# Fitting a minibinder to V-type ATP synthase subunit E

The binder covers a largely helical surface of Persephonella V-type ATP synthase subunit E, where aromatic and aliphatic side chains lie among charged ones, beside a short strand.

Target sequence: MQTVIYKSKLQAEKKIKKAEDVYREKIEEARREGEKLFESEIESFKEYLETEKTRRILEIQMLVRRRENEEIGKIIQEVKRDIRSILEERFEDYLVCFSRWLKKRFKEGTVHTPERWSHLFKGFDLRIDEKEKVVFEKDQVYISFSADDIFRMYEEKIDALVLKYIKG

The starting binder has 78 residues and three helices: MDDDDANDSISANILMPALFAMMLAKDVGDEDLEDKVEKLLDAADDDDDDEEEELFEEVEEMVLFLLEVLIKKILRRI

Predicted structure:
Amino acid sequence: MQTVIYKSKLQAEKKIKKAEDVYREKIEEARREGEKLFESEIESFKEYLETEKTRRILEIQMLVRRRENEEIGKIIQEVKRDIRSILEERFEDYLVCFSRWLKKRFKEGTVHTPERWSHLFKGFDLRIDEKEKVVFEKDQVYISFSADDIFRMYEEKIDALVLKYIKG
Amino acid sequence: MDDDDANDSISANILMPALFAMMLAKDVGDEDLEDKVEKLLDAADDDDDDEEEELFEEVEEMVLFLLEVLIKKILRRI
């Protein structure tokens, strides 16, 4: 009778301890699964933040570049305005050279000119207009001479040279 | 020797750039460059088409050089 009771008590104690171990293992497994879930969520959030950071940096870089381009554009326009002004200021001085060249090459022809420059082209058939240029024509020969035409001829090269010097 | 050629129409294509180079040289105020440009103008006026293509390139190089000098001076004032 006592031996049977003693063995039943030992088996009960073994079953209780085994149940406690199984319970403890299940709690550790739930803890590890929870940890894995948190680590996965943290990693996803880090990837989101890195993507957002990259996007924000690119936006700022684009804004800075846009402002730099606007300032460069203002400088280019100011330089072009100054060059055009110099061209216009000096233009009559070089119309004298053009008139001399024309008279050397052509004995007659039609010259379209503003009145203020007409004295340079005596000997030609004058057509007075209010355009800021001189046009010579004879038969199929057409020669146009203006400060604006010279400026437009070199406008892109002026842009390139200003940009080269600013970046350079 | 023979100096009859059709250089007049081609000289007009060089004349405008050469006069522009003179404008730039005078505004820059460099007497050595002014003398160089005057020689280019005389060559453009001279009806010699033996060196026409070389002359055109030399004139264009001078214009671009003088533009760069002028642009640098303008930018220093800004």
């Amino acid at each position: 009778m006592q031996t049977v009771i003693y063995k039943s008590k030992l088996q009960a104690e073994k079953k209780i301890k085994k149940a406690e171990d199984v319970y403890r293992e299940k709690i550790e497994e739930a803890r590890r699964e929870g940890e894995k879930l948190f680590e996965s969520e943290i990693e996803s959030f880090k990837e989101y933040l890195e993507t957002e950071k990259t996007r924000r940096i690119l936006e700022i870089q684009m804004l800075v570049r846009r402002r730099e381009n606007e300032e460069i554009g203002k400088i280019i326009q100011e330089v072009k305005r100054d060059i055009r002004s110099i061209l216009e200021e000096r233009f009559e001085d070089y119309l004298v050279c053009f008139s001399r060249w024309l008279k050397k090459r052509f004995k007659e022809g039609t010259v379209h000119t503003p009145e203020r420059w007409s004295h340079l082209f005596k000997g030609f058939d004058l057509r007075i207009d209010e355009k800021e240029k001189v046009v010579f024509e004879k038969d199929q020969v057409y020669i146009s001479f203006s400060a604006d035409d010279i400026f437009r001829m070199y406008e892109e090269k002026i842009d390139a040279l200003v940009l080269k010097y600013i970046k350079g | 020797m023979d100096d009859d050629d059709a250089n007049d129409s081609i000289s007009a294509n060089i004349l405008m750039p050469a006069l522009f180079a003179m404008m730039l040289a005078k505004d820059v105020g460099d007497e050595d460059l002014e003398d160089k440009v005057e020689k280019l103008l005389d060559a453009a006026d001279d009806d010699d088409d033996d060196e026409e293509e070389e002359l055109f390139e030399e004139v264009e190089e001078m214009v671009l050089f003088l533009l760069e000098v002028l642009i640098k001076k303008i930018l220093r004032r800004i």

All structures here are models, and the effects on binding are estimates that no experiment has tested. Each round makes substitutions in the working design, the best binder so far, and is judged against it.

## Along the three helices

Problem 1. What do P17L in helix 1 and I74M in helix 3 do together?

Solution. Computed binding goes down. Pro17 rests against target Met153, which leucine only grazes. Met74 keeps target Val79 and Asp82 and adds Ile83. Neither substitution can be blamed alone, and both are dropped.

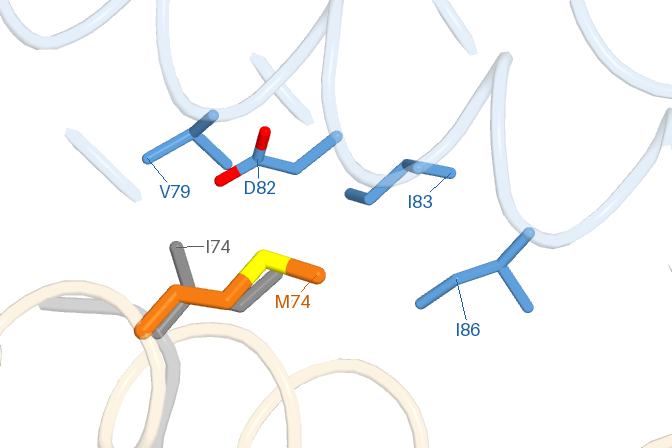
I74M beside target Val79, Asp82 and Ile83, with the old side chain gray, the new one orange and target residues blue. These views use one predicted model apiece and draw its polar contacts as dashes; only those that persist from model to model count as bonds in the text.

Problem 2. Does D42E, a longer acid in helix 2, matter?

Solution. It is predicted to be neutral. Neither side chain makes lasting contact with the target, and Asp42 stays.

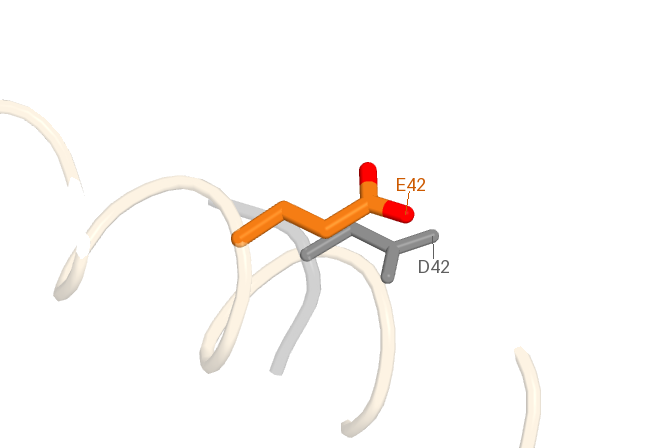
D42E, with no target residue near enough to draw.

Problem 3. How does K26Q, which removes a charge from helix 1, fare?

Solution. Predicted binding is about the same. Lysine lies against target Tyr94, whereas glutamine hydrogen-bonds to it and to Arg90, apparently an even trade. Lys26 stays.

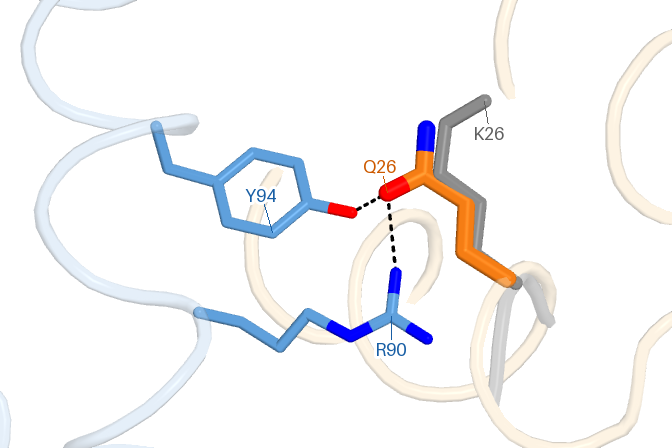
K26Q with target Arg90 and Tyr94.

## The middle of helix 1 and its surroundings

Problem 4. What follows from F20V?

Solution. A predicted loss. Phe20 spans target Leu87, Ile150 and Tyr154, while valine reaches only the last two. The ring probably fills this hydrophobic space more completely, and it is retained.

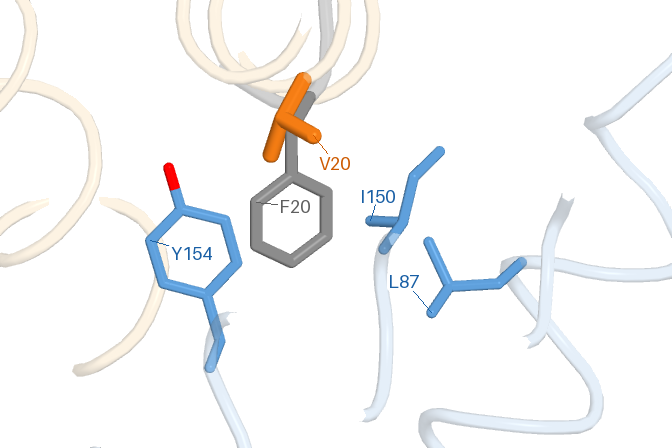
F20V among target Leu87, Ile150 and Tyr154.

Problem 5. What about P17W?

Solution. Predicted binding is much weaker, so proline remains. Tryptophan adds target Tyr154 to the Met153 contact, but binder Glu60 loses its hydrogen bond to that tyrosine. The large ring may crowd the site.

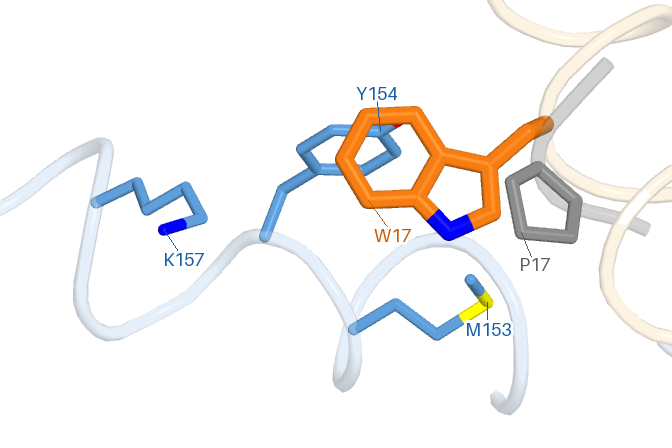
P17W near target Met153, Tyr154 and Lys157.

Problem 6. How does M22L do when paired with A44V in helix 2?

Solution. The pair is predicted to be harmless, though it is not adopted. Leu22 gives up methionine's packing and backbone hydrogen bond with target Tyr94. Val44 forms a backbone hydrogen bond to target Arg105, which alanine only brushes. These effects may cancel, or both may be small.

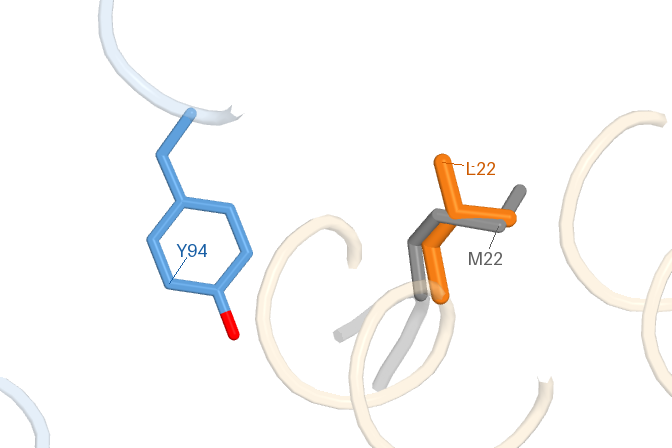
M22L beside target Tyr94.

Problem 7. What comes of F20H, D45Y and E68D, one in each helix?

Solution. A large predicted loss, and none is kept. His20 hydrogen-bonds to target Tyr94 but loses Leu87. Tyr45 exchanges salt bridges with target Lys104 and Arg105 for packing against Arg105 and Phe106, and the shorter Asp68 nearly lets go of target Leu161. Polarity at position 20 is a plausible cause, though not isolated here.

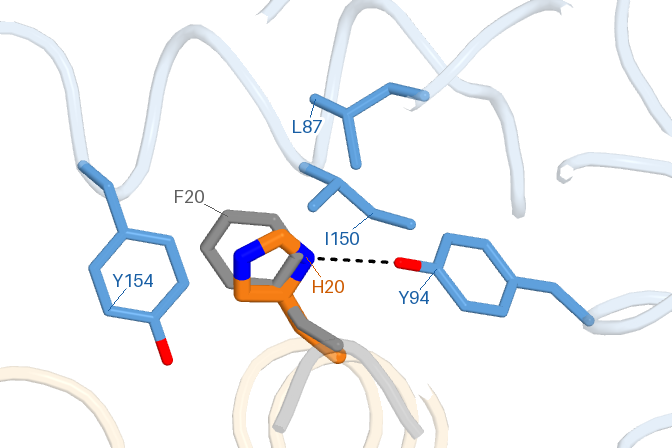
F20H among target Leu87, Tyr94, Ile150 and Tyr154.

Problem 8. And F20D by itself?

Solution. Computed binding falls sharply, so Phe20 stays. Aspartate hydrogen-bonds to target Tyr154 but, like valine and histidine, misses Leu87. The cost of burying a charge may explain why it fares worse than valine.

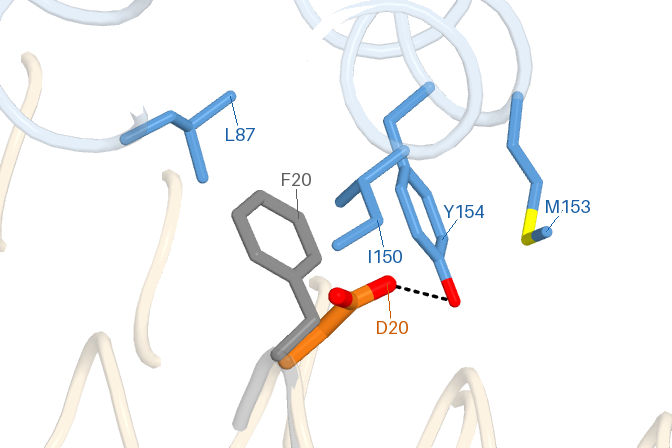
F20D with target Leu87, Ile150, Met153 and Tyr154.

## The flanks and the helix 3 face

Problem 9. What do two new aromatics, K26W and, late in helix 3, L75F, bring?

Solution. They are predicted to be harmful and are discarded. Trp26 loses lysine's contact with target Tyr94 and only skims Arg90. Phe75 keeps target Tyr165 but leaves Val79 for the target's Ile75, Val162 and Ile166. Touching more residues need not mean fitting better.

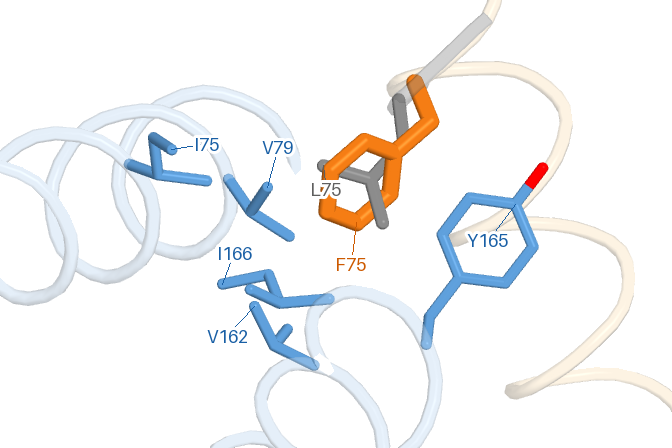
Binder substitution L75F among target Ile75, Val79, Val162, Tyr165 and Ile166.

Problem 10. How do A12F and M16Y in helix 1 fare with V63I in helix 3?

Solution. Predicted binding is weaker, and the working design stands. Position 12 moves from target Trp101 to Ile143. Tyr16 keeps target Phe145 and Met153 but swaps hydrophobic Ile150 for Asp149. Position 63 still meets target Tyr154, although binder Leu67 no longer does. The added bulk may disturb the fit.

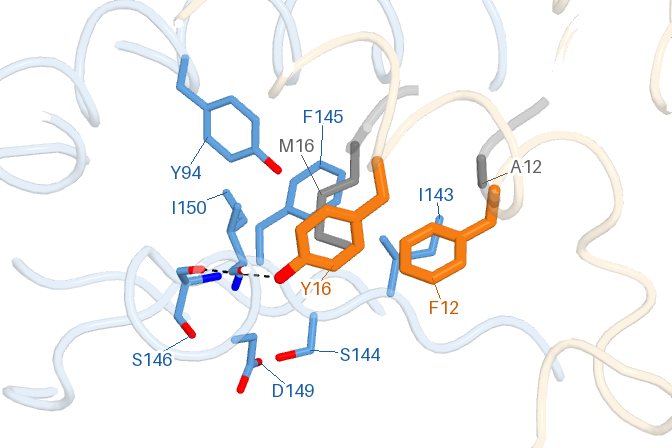
M16Y and A12F near target Ile143, Phe145, Asp149 and Ile150.

Problem 11. What happens with D27E in helix 1 and D45F in helix 2?

Solution. Computed binding goes up, and both enter the working design. Glu27 preserves the contact with target Ile86 and the salt bridge to Arg90. Phe45 abandons salt bridges to target Lys104 and Arg105 and settles against Trp101. Aromatic packing may be worth more than exposed ion pairs, but the two substitutions are not tested separately.

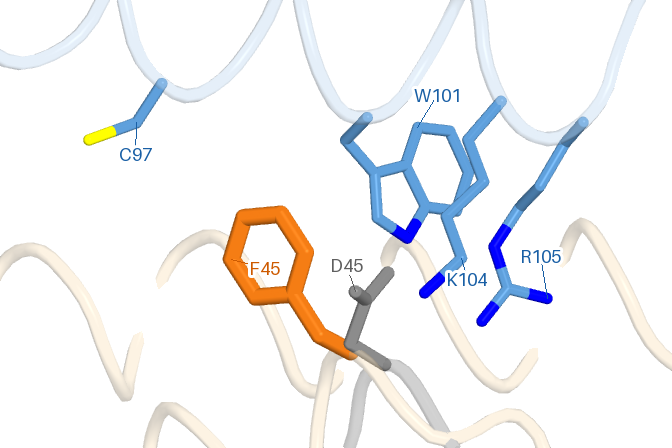
D45F with target Cys97, Trp101, Lys104 and Arg105.

Problem 12. What is the effect of L19R in helix 1 with V63R and L67Y in helix 3?

Solution. The set is predicted to be strongly deleterious and is rejected. Beforehand, Leu19 touches target Tyr94, Cys97 and Phe145, while Val63 and Leu67 share target Tyr154. The variant cannot be placed reliably, so its contacts are unknown. Forcing charges into hydrophobic sites is a likely cause.

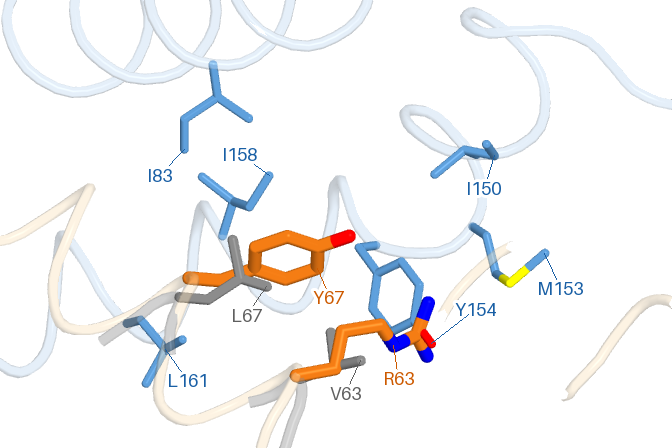
L67Y and V63R, overlaid on the working design's pose, near target Ile83, Tyr154 and Ile158.

## Helix 1, from the target's strand to its helices

Problem 13. Where do D5M and P17F lead?

Solution. To a predicted loss, so neither is carried forward. Met5 adds target Gln140 to the existing Val141 contact. Phe17 presses on target Tyr154, which proline hardly reaches, and binder Glu60 again loses its hydrogen bond there. This echoes P17W and suggests crowding.

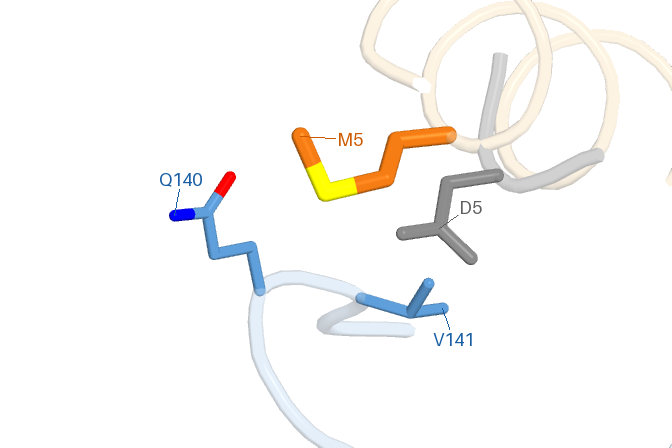
D5M beside target Gln140 and Val141.

Problem 14. What about D5E, P17S and L19F?

Solution. Together they are predicted to be beneficial, and all are kept. The small Ser17 hydrogen-bonds to target Tyr154, which proline's side chain cannot do. Phe19 retains leucine's partners and adds target Phe98. Glu5 gains target Gln140 but sits near the like-charged Asp139, so not every substitution necessarily helps.

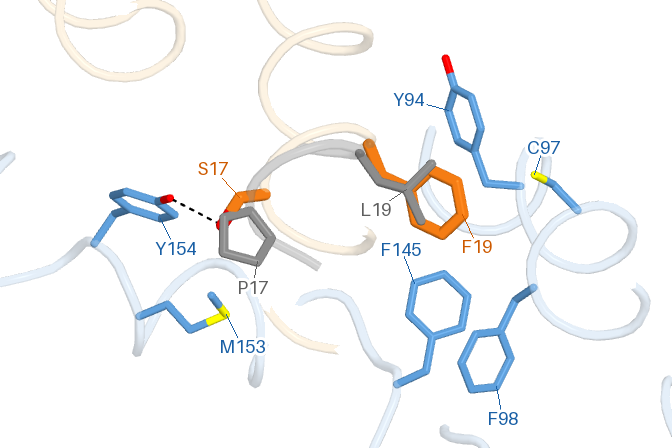
L19F and P17S with target Tyr94, Cys97, Phe98, Phe145 and Tyr154.

Problem 15. How does the working design respond to M16V, S17Y and M23Y?

Solution. Computed binding drops steeply, and the set is dropped. Tyr17 lacks serine's hydrogen bond to target Tyr154. Tyr23 loses target Leu87 and Phe91 while picking up Ile86, and Val16 adds target Ile150 and Met153. Another ring at position 17 is suspect, though its share is unknown.

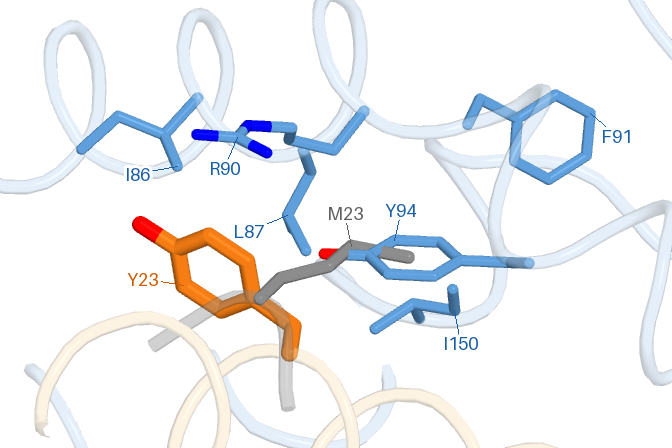
M23Y among target Ile86, Leu87, Arg90, Phe91 and Tyr94.

Problem 16. What does S9L do alone?

Solution. It gives a predicted gain and joins the working design. Serine has no stable partner, while leucine lightly brushes target Val141, Tyr142 and Ile143. Elsewhere, binder Met16 regains target Ile150, and binder Phe45 forms a backbone hydrogen bond to target Lys104. Leucine's own contacts seem too slight to explain the result, and its preference for helices may contribute.

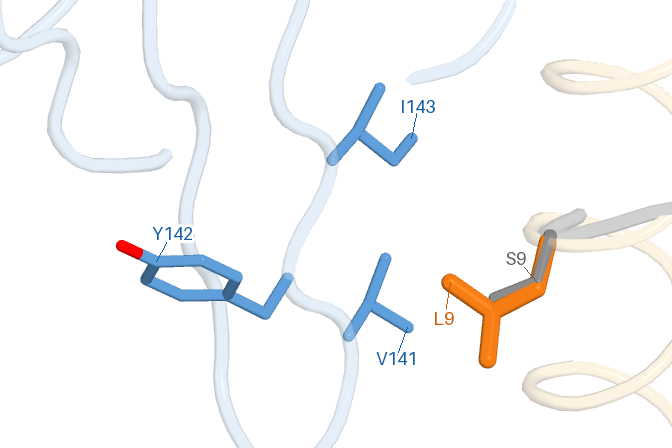
S9L beside target Val141, Tyr142 and Ile143.

## The whole interface

The best design overall carries D5E, S9L, P17S, L19F, D27E and D45F: MDDDEANDLISANILMSAFFAMMLAKEVGDEDLEDKVEKLLDAAFDDDDDEEEELFEEVEEMVLFLLEVLIKKILRRI

Its predicted binding is much stronger than the starting design's, and its interface is modeled with confidence.

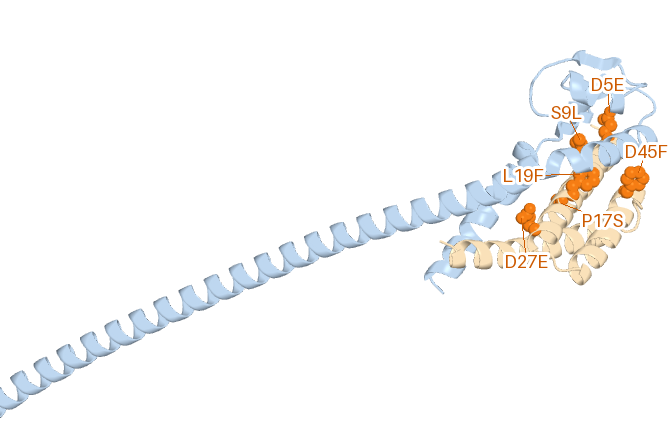
The final complex, with the target pale blue, the binder pale orange and side chains that differ from the start as orange spheres.

The predictions favor a hydrophobic center on binder helix 1. Phe20 bridges target Leu87, Ile150 and Tyr154, Phe19 lies among target Tyr94, Phe98 and Phe145, and flexible methionines at binder positions 16 and 23 flank them. On helix 3, the aliphatic Val63, Leu67, Ile71, Ile74 and Leu75 cover the surface from target Tyr154 to Val79.

Around this center, the models favor leucine at binder position 9. They also favor, on evidence from combined substitutions only, a small hydrogen-bonding residue at 17 and phenylalanine at 45 against target Trp101. Binder Glu27 and Glu60 pair with target Arg90 and Lys157, and acids in the binder's loop meet target Arg105.

The predictions argue against smaller or polar residues at binder position 20, bulky rings at 17 and, less certainly, arginine at 19 or 63.